# Tuning a minibinder for a prophage tail fiber domain

The target is the prophage tail fiber N-terminal domain-containing protein from Escherichia coli.

Target sequence: MAVKISGVLKDGTGKPVENCTIQLKARRNSATVVVNTVASENPDEAGCYSMEVEYGQYSVILFVEGFPPSHAGTITVYEDSQPGTLNDFLGAMSEDDVRPEALRRFELMVEEAARHAEEAKKNAGEAETSARNAGISASKAEASAANADTSAEDASESARQAAESAASAKQS

Starting binder sequence: DSDEPLKVFVKGNRVFVEFGGVVFQVIESDNGLLLLFPLDVDEDEAEEIAEEFKEELKKLAEQ

Structure prediction before any mutation:
């Protein structure tokens, strides 16, 4: 009564996708409601998933850590469906017409984007360090200004006292 | 013409594509790519964008 859907998921760096849940949400086409949700809560360390899916039509929802739920497509499982990957059932981007050259060019674009993201991360870190250093400098300047104000106040008081002493000396 | 920008950006280990007026995530599977659309994108619209994206990738290969 069910077919096995299994395969491997990898992120944009070629590493296994972790902390991902695959949910198959049954779509209703009749007056009788049967909700049959099948989920693989976490692909294993190699990114492998496996689920037994009853015949029917499903919306495929993925829950990837840090992101809202996403729609990967719709699948239909027939009584004569063969076991396969999620892409085999989705049909989109699983046809033979995604040529190696096209994938290679896309991978180059991904590599370029990854370099830009790393560079942006480095620049943000340098900006944070500069901001911290500026904050330290501002605190030192503020302390110096406070010291200067105190010194000016002390000097004014000393001048007043000296003038008073001078006036007293003249009377004598 | 080649003035339709396919924008790819990376956030952590995740790959995103801006194409067809939406942003979607791309995950590699063992025999293709999975395109993950926000739930507020209509399923029919997402399917159309996926086909256009596939054609765009073919153009990149052909130059």
């Amino acid at each position: 009564m069910a077919v096995k859907i299994s395969g491997v998921l990898k992120d944009g760096t070629g590493k296994p996708v972790e902390n991902c849940t695959i949910q198959l949400k049954a779509r209703r086409n009749s007056a009788t409601v049967v909700v049959n949700t099948v989920a693989s809560e976490n692909p294993d360390e190699a990114g492998c998933y496996s689920m037994e899916v009853e015949y029917g039509q499903y919306s495929v929802i993925l829950f990837v850590e840090g992101f809202p739920p996403s729609h990967a497509g719709t699948i239909t499982v027939y009584e004569d469906s063969q076991p396969g990957t999620l892409n085999d059932f989705l049909g989109a981007m699983s046809e033979d017409d995604v040529r190696p050259e096209a994938l290679r060019r896309f991978e180059l674009m991904v590599e370029e984007a990854a370099r830009h993201a790393e560079e942006a991360k480095k620049n943000a870190g340098e900006a944070e360090t500069s901001a911290r250093n500026a904050g330290i400098s501002a605190s030192k300047a503020e302390a110096s200004a406070a010291n200067a104000d105190t010194s000016a106040e002390d000097a004014s008081e000393s001048a007043r006292q000296a003038a008073e002493s001078a006036a007293s000396a003249k009377q004598s | 013409d080649s003035d339709e920008p396919l924008k790819v950006f990376v956030k952590g280990n995740r790959v995103f594509v801006e194409f067809g007026g939406v942003v979607f995530q791309v995950i590699e599977s063992d025999n293709g790519l999975l395109l993950l659309f926000p739930l507020d994108v209509d399923e029919d619209e997402a399917e159309e964008i996926a086909e256009e994206f596939k054609e765009e990738l073919k153009k990149l290969a052909e130059q």

Every structure and outcome described here is a computed prediction, and none is an experimental measurement.

## 1. L57V

Where L57V is made, the binder's predicted affinity is roughly preserved. L57, in the binder's helix, rests against target F106. The shorter valine meets target M93 and A102 instead, while binder L60 gains contact with target R105, F106 and M109, and binder L35 loses target M93. This hydrophobic patch seems able to rearrange around a smaller side chain. The starting design remains the parent sequence, on which the next variant is built.

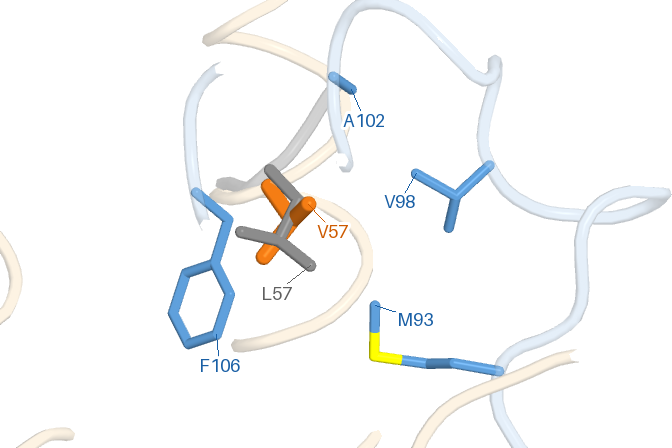
L57V beside target M93, V98, A102 and F106, with the old side chain in gray, the new one in orange and target residues in blue. The close-ups each come from a single predicted structure, whose polar contacts are dashed; the discussion ignores those that don't recur across predictions.

## 2. L33G

Introducing L33G into the binder lowers its predicted affinity for the target. L33, on strand 4, lies against target M93 and L103, and its backbone hydrogen bonds to target N87. With glycine, the binder cannot be placed reliably. Losing a hydrophobic side chain and making the strand more flexible could both contribute. The parent sequence keeps L33.

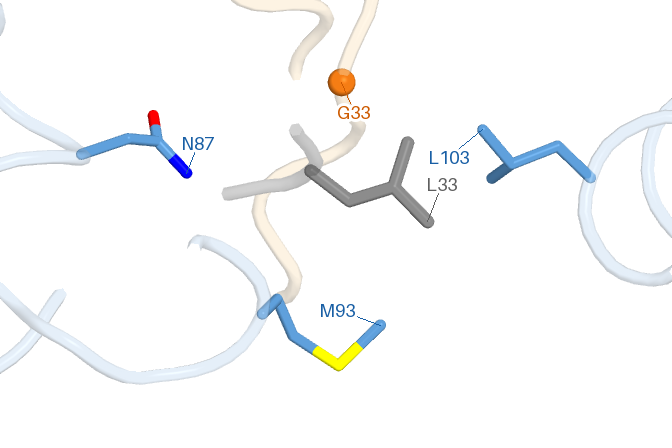
L33G overlaid on the parent's pose, near target N87, M93 and L103.

## 3. E28M

The E28M variant's affinity is predicted to rise above that of the parent sequence. On strand 3, binder E28 touches target K10 and pairs with its backbone, but also holds a negative charge near target E107. Methionine preserves the K10 interactions and reaches target G12, although binder E43 loses a hydrogen bond to target H71. Replacing a repelled charge with a flexible nonpolar chain probably explains the gain. E28M joins the parent sequence.

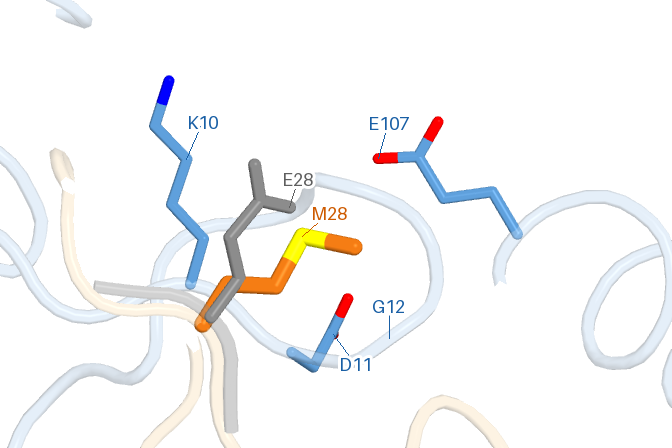
E28M with target K10, D11, G12 and E107.

## 4. V10M, G12K and K58Q

With V10M, G12K and K58Q on the binder, modelled affinity increases greatly relative to the parent sequence. On strand 1, M10 keeps valine's contacts with target A113 and A114 and extends to A117. The binder's loop glycine has no lasting contact, whereas K12 lies against target F67 and hydrogen bonds to the backbone of target G66. In the helix, K58 only grazes target D97 and A102, while Q58 settles against target R99 and A102 and hydrogen bonds to the R99 backbone.

Nearby, binder R14 gains a salt bridge to target D11, as binder N13 loses its links to target D11 and G12. Each new side chain may help, but their shares cannot be separated. All three changes are carried forward.

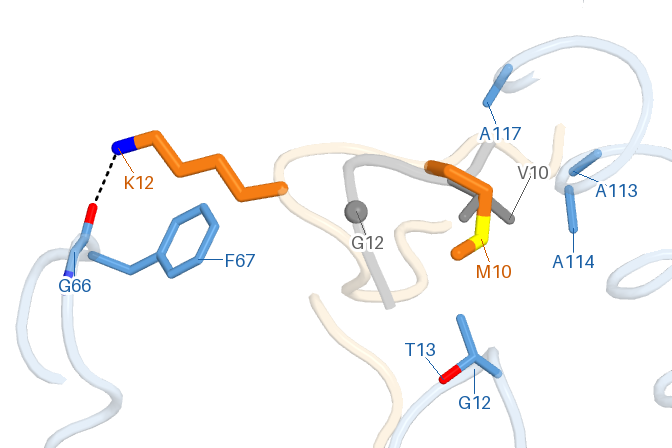
V10M and G12K among target G12, T13, G66, F67, A113, A114 and A117.

## 5. L33S

Where L33S is made, predicted affinity falls sharply. In the current parent sequence, L33 nestles among target M93, L103 and F106, with its backbone bonded to target N87 and M93. The serine variant yields no dependable bound structure. A small polar side chain is probably a poor match for such nonpolar neighbours, and the change is dropped.

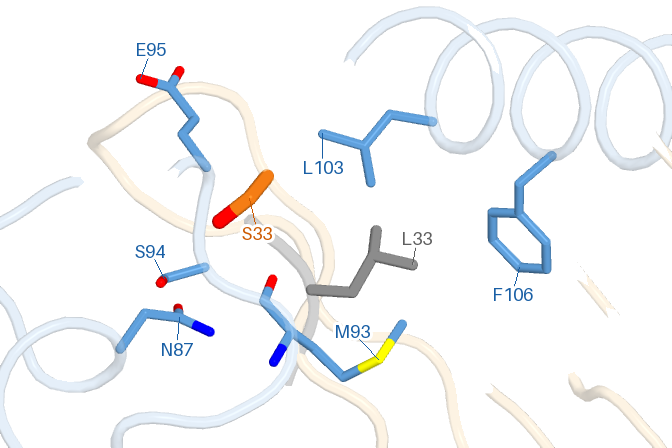
L33S overlaid on the parent's pose, with target N87, M93, L103 and F106 nearby.

## 6. F37S

Introducing F37S greatly lowers the binder's computed affinity. F37, on strand 4, both leans on target H71 and pairs with its backbone. Serine retains only the backbone hydrogen bond. Contacts shift elsewhere too: binder V26 gains a backbone bond to target G12, but binder D30 loses one to target V8. Backbone pairing at position 37 appears insufficient without the ring, so F37 stays.

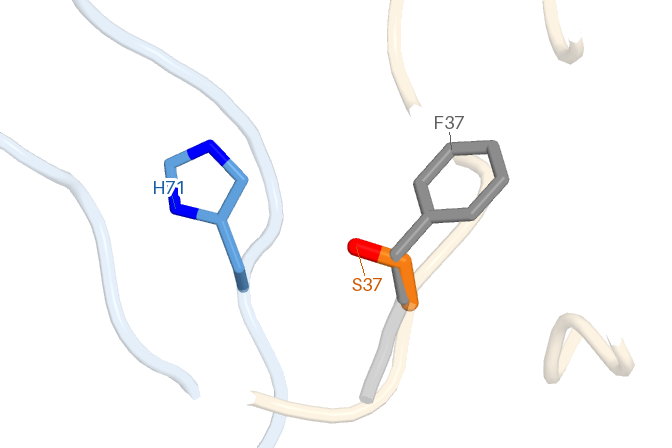
F37S next to target H71.

## 7. L6E

The L6E variant's predicted affinity stays about level with that of the parent sequence. L6 sits in a binder loop against target M109, which glutamate scarcely brushes. Binder M10 loses target A117, while binder N13 regains its backbone bond to target G12 and binder Q58 reaches target V98. The leucine contact may matter little, or these gains may offset its loss. The parent sequence is unchanged.

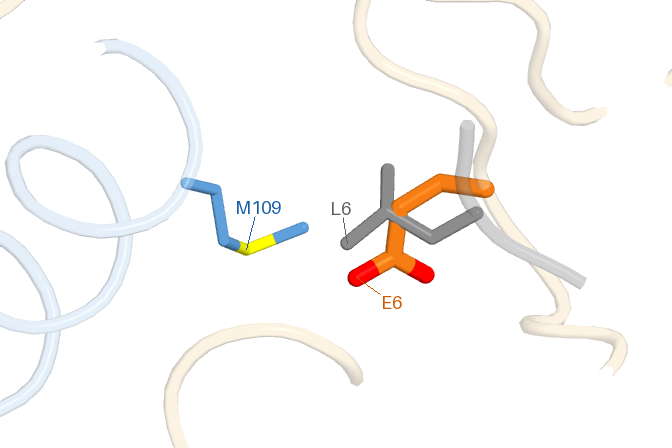
L6E next to target M109.

## 8. L33E

With L33E on the binder, expected affinity decreases steeply. The leucine that fits against target M93, L103 and F106 gives way to a charged group, and the binding arrangement becomes uncertain. Burying a carboxylate is costly because it must shed water. Together with the glycine and serine results, this suggests that strand 4 needs hydrophobic bulk here. L33 is retained.

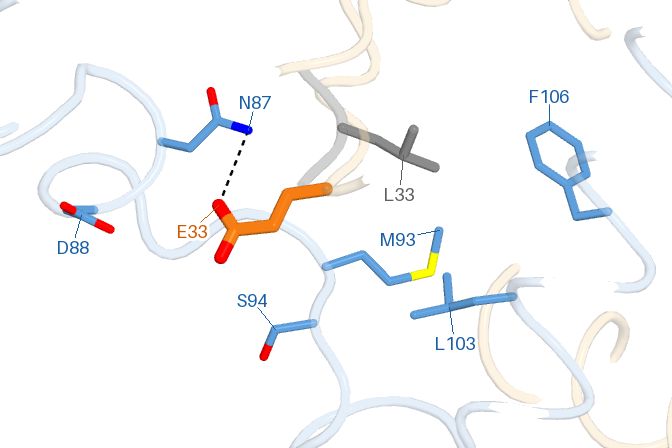
L33E among target N87, D88, M93, S94, L103 and F106.

## 9. F37L

Where F37L is made, modelled affinity drops far below that of the parent sequence. Like serine, leucine keeps the strand's backbone bond to target H71 but loses the packing against it. Binder V41 also loses its hydrogen bond to H71, and binder D30 no longer presses against target G7 and V8. Hydrophobicity alone seems inadequate: a flat aromatic ring may suit the histidine better than a branched chain. F37 stays.

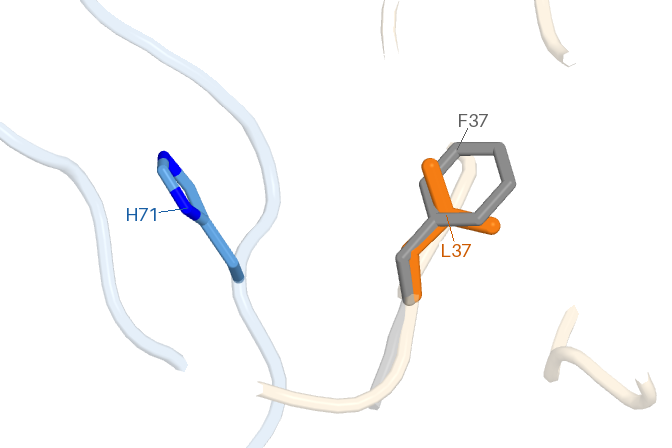
F37L beside target H71.

## 10. L35H

Introducing L35H strongly lowers predicted affinity for the target. Binder L35, on strand 4, touches target M93, as do binder L33, F53 and K54. No trustworthy placement emerges for the histidine variant, so its contacts are unknown. A rigid, polar ring plausibly disrupts the cluster around the methionine. The change is discarded.

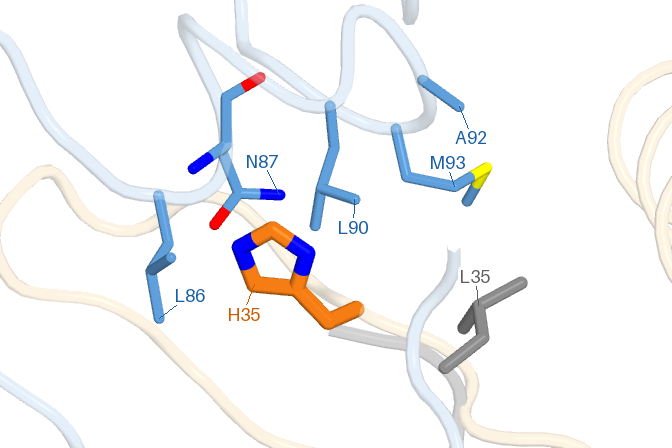
L35H overlaid on the parent's pose, near target L86, N87, L90, A92 and M93.

## 11. P38A, F53Y and E62K

The P38A, F53Y and E62K variant's affinity is predicted to sink far below that of the parent sequence. Beforehand, the binder's loop residue P38 only skims target H71. In its helix, F53 contacts target M93 and F106, and E62 forms a salt bridge with target R99.

The variant has no reliable bound arrangement. A looser loop, a hydroxyl in a nonpolar patch or a positive charge facing arginine could each be responsible, and none is tested alone. None is carried forward.

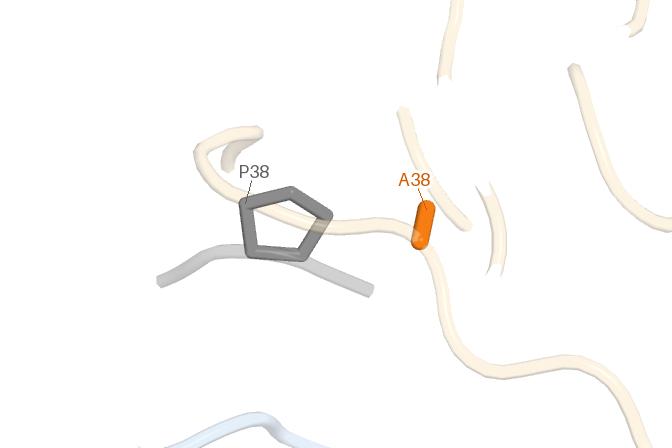
P38A overlaid on the parent's pose, with no target residue close enough to be drawn.

## 12. K54L

With K54L on the binder, computed affinity decreases. This helix lysine lies along target M93, D97 and V98 and forms a salt bridge with D97. Leucine touches the same residues but cannot pair with the charge, and binder Q58 shifts its hydrogen bond from the backbone of target R99 to that of D97. Lysine probably suits the site by offering both a nonpolar stem and a charged tip. K54 is kept.

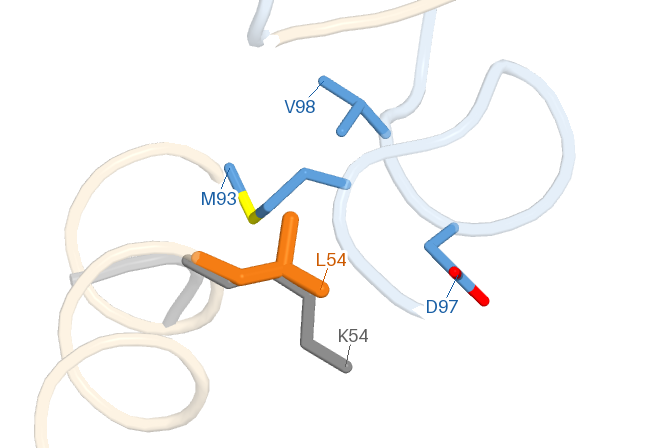
K54L with target M93, D97 and V98.

## 13. F37T, E43W and L57F

Where F37T, E43W and L57F are made together, predicted affinity declines. On strand 4, T37 keeps only the backbone bond to target H71. In the helix, W43 gives up glutamate's salt bridge to target R27, still touches H71 and adds target G73. F57 expands from leucine's contact with target F106 to include M93, V98, A102 and L103.

Broader packing therefore does not guarantee a better prediction. Losing the F37 ring is a likely cause given the earlier variants, although this decline is milder and no change is isolated. The parent sequence stands.

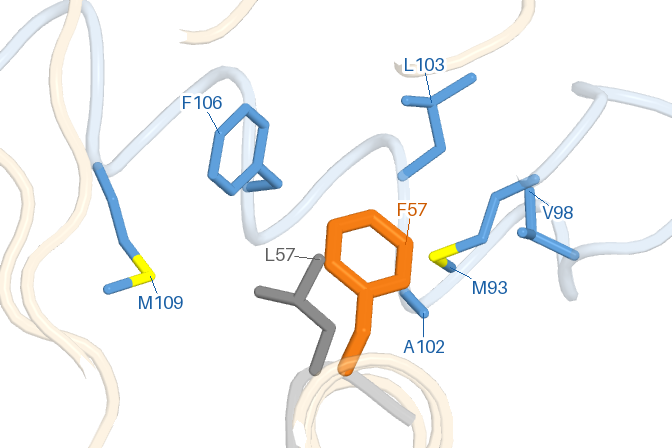
L57F among target M93, V98, A102, L103, F106 and M109.

## 14. L36I

Introducing L36I raises the binder's predicted affinity. On strand 4, leucine contacts target L62 and A72, and isoleucine adds S70 and H71. Elsewhere, binder N13 and R14 gain hydrogen bonds to the target backbone, while R14 loses its salt bridge to target D11 and binder M10 loses target A117. Isoleucine branches close to the backbone, which favors a strand conformation and may fit this target strand more closely. L36I enters the parent sequence.

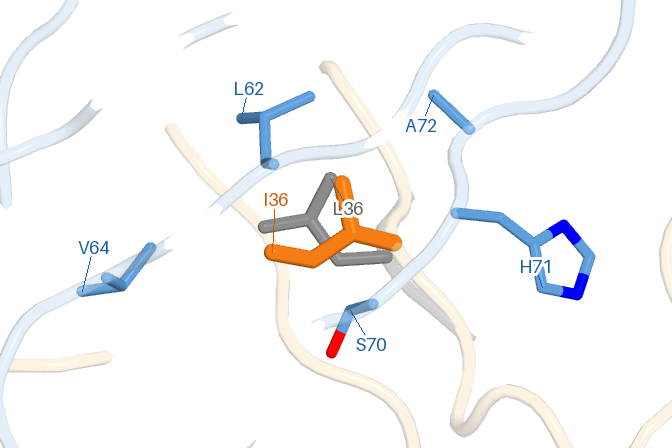
L36I with target L62, V64, S70, H71 and A72.

## 15. A50R

The A50R variant's affinity is expected to fall below that of the parent sequence. A50, in the binder's helix, hardly reaches target M93. Arginine adds a hydrogen bond to the backbone of target A72, but binder V15 loses target F106, binder E43 loses target G73, and binder D30 loses a hydrogen bond to target V8. Accommodating a long, charged chain may cost more than the new bond returns. A50 remains.

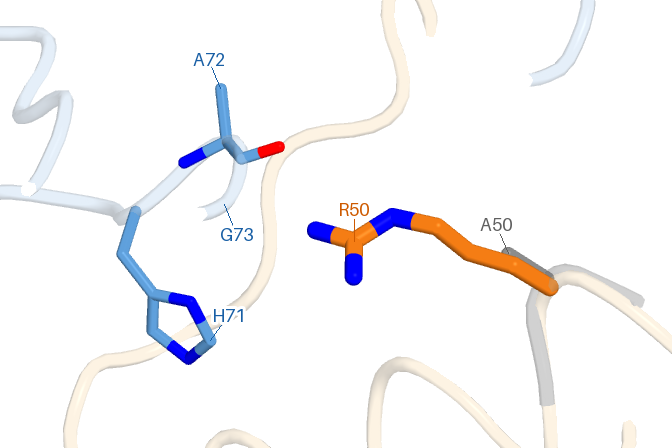
A50R near target H71, A72 and G73.

## 16. S29A

With S29A on the binder, modelled affinity decreases relative to the parent sequence. S29, on strand 3, hydrogen bonds to target N87. Alanine lacks the hydroxyl and makes only glancing contact with target V8, L9 and N87, and binder K54 also loses its salt bridge to target D97. The serine's bond probably helps position the strand, and S29 is retained.

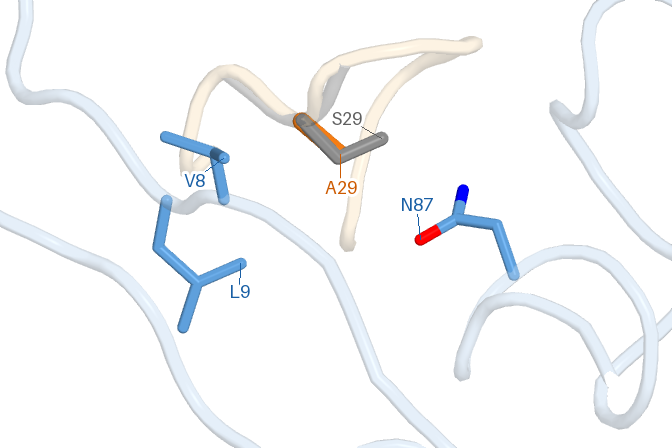
S29A beside target V8, L9 and N87.

## The resulting design and what the target favors

The best design carries V10M, G12K, E28M, L36I and K58Q. It is predicted to bind far better than the starting design, with a confidently modelled interface.

Final binder sequence: DSDEPLKVFMKKNRVFVEFGGVVFQVIMSDNGLLLIFPLDVDEDEAEEIAEEFKEELQKLAEQ

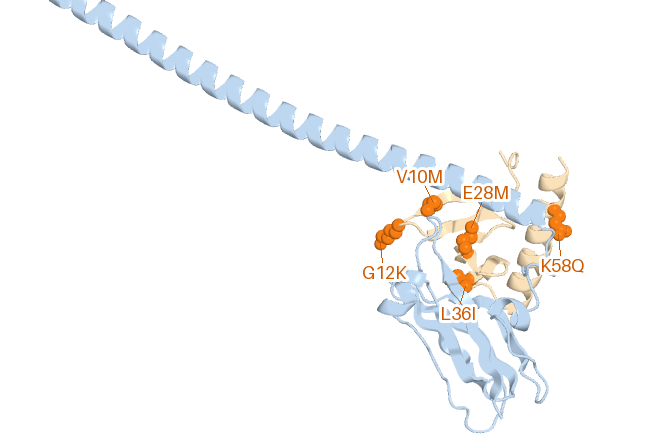
The final complex, with the target in pale blue, the binder in pale orange and side chains that differ from the start as orange spheres.

The predictions favor a hydrophobic centre, with binder L33, L35 and F53 gathered on the target's M93, L103 and F106 patch. Along target S70 to A72, they favor isoleucine at binder position 36 and an aromatic ring at 37. Near target E107, they prefer neutral methionine to glutamate at binder position 28.

Around this centre, they favor a small hydrogen-bonding side chain at binder position 29 for target N87, and a positive one at 54 for target D97. Binder M10, K12 and Q58 are supported as a set, while positions 6 and 57 tolerate glutamate and valine respectively. The predictions argue against glycine or polar residues at 33, histidine at 35, loss of the ring at 37 and a bulky arginine at 50.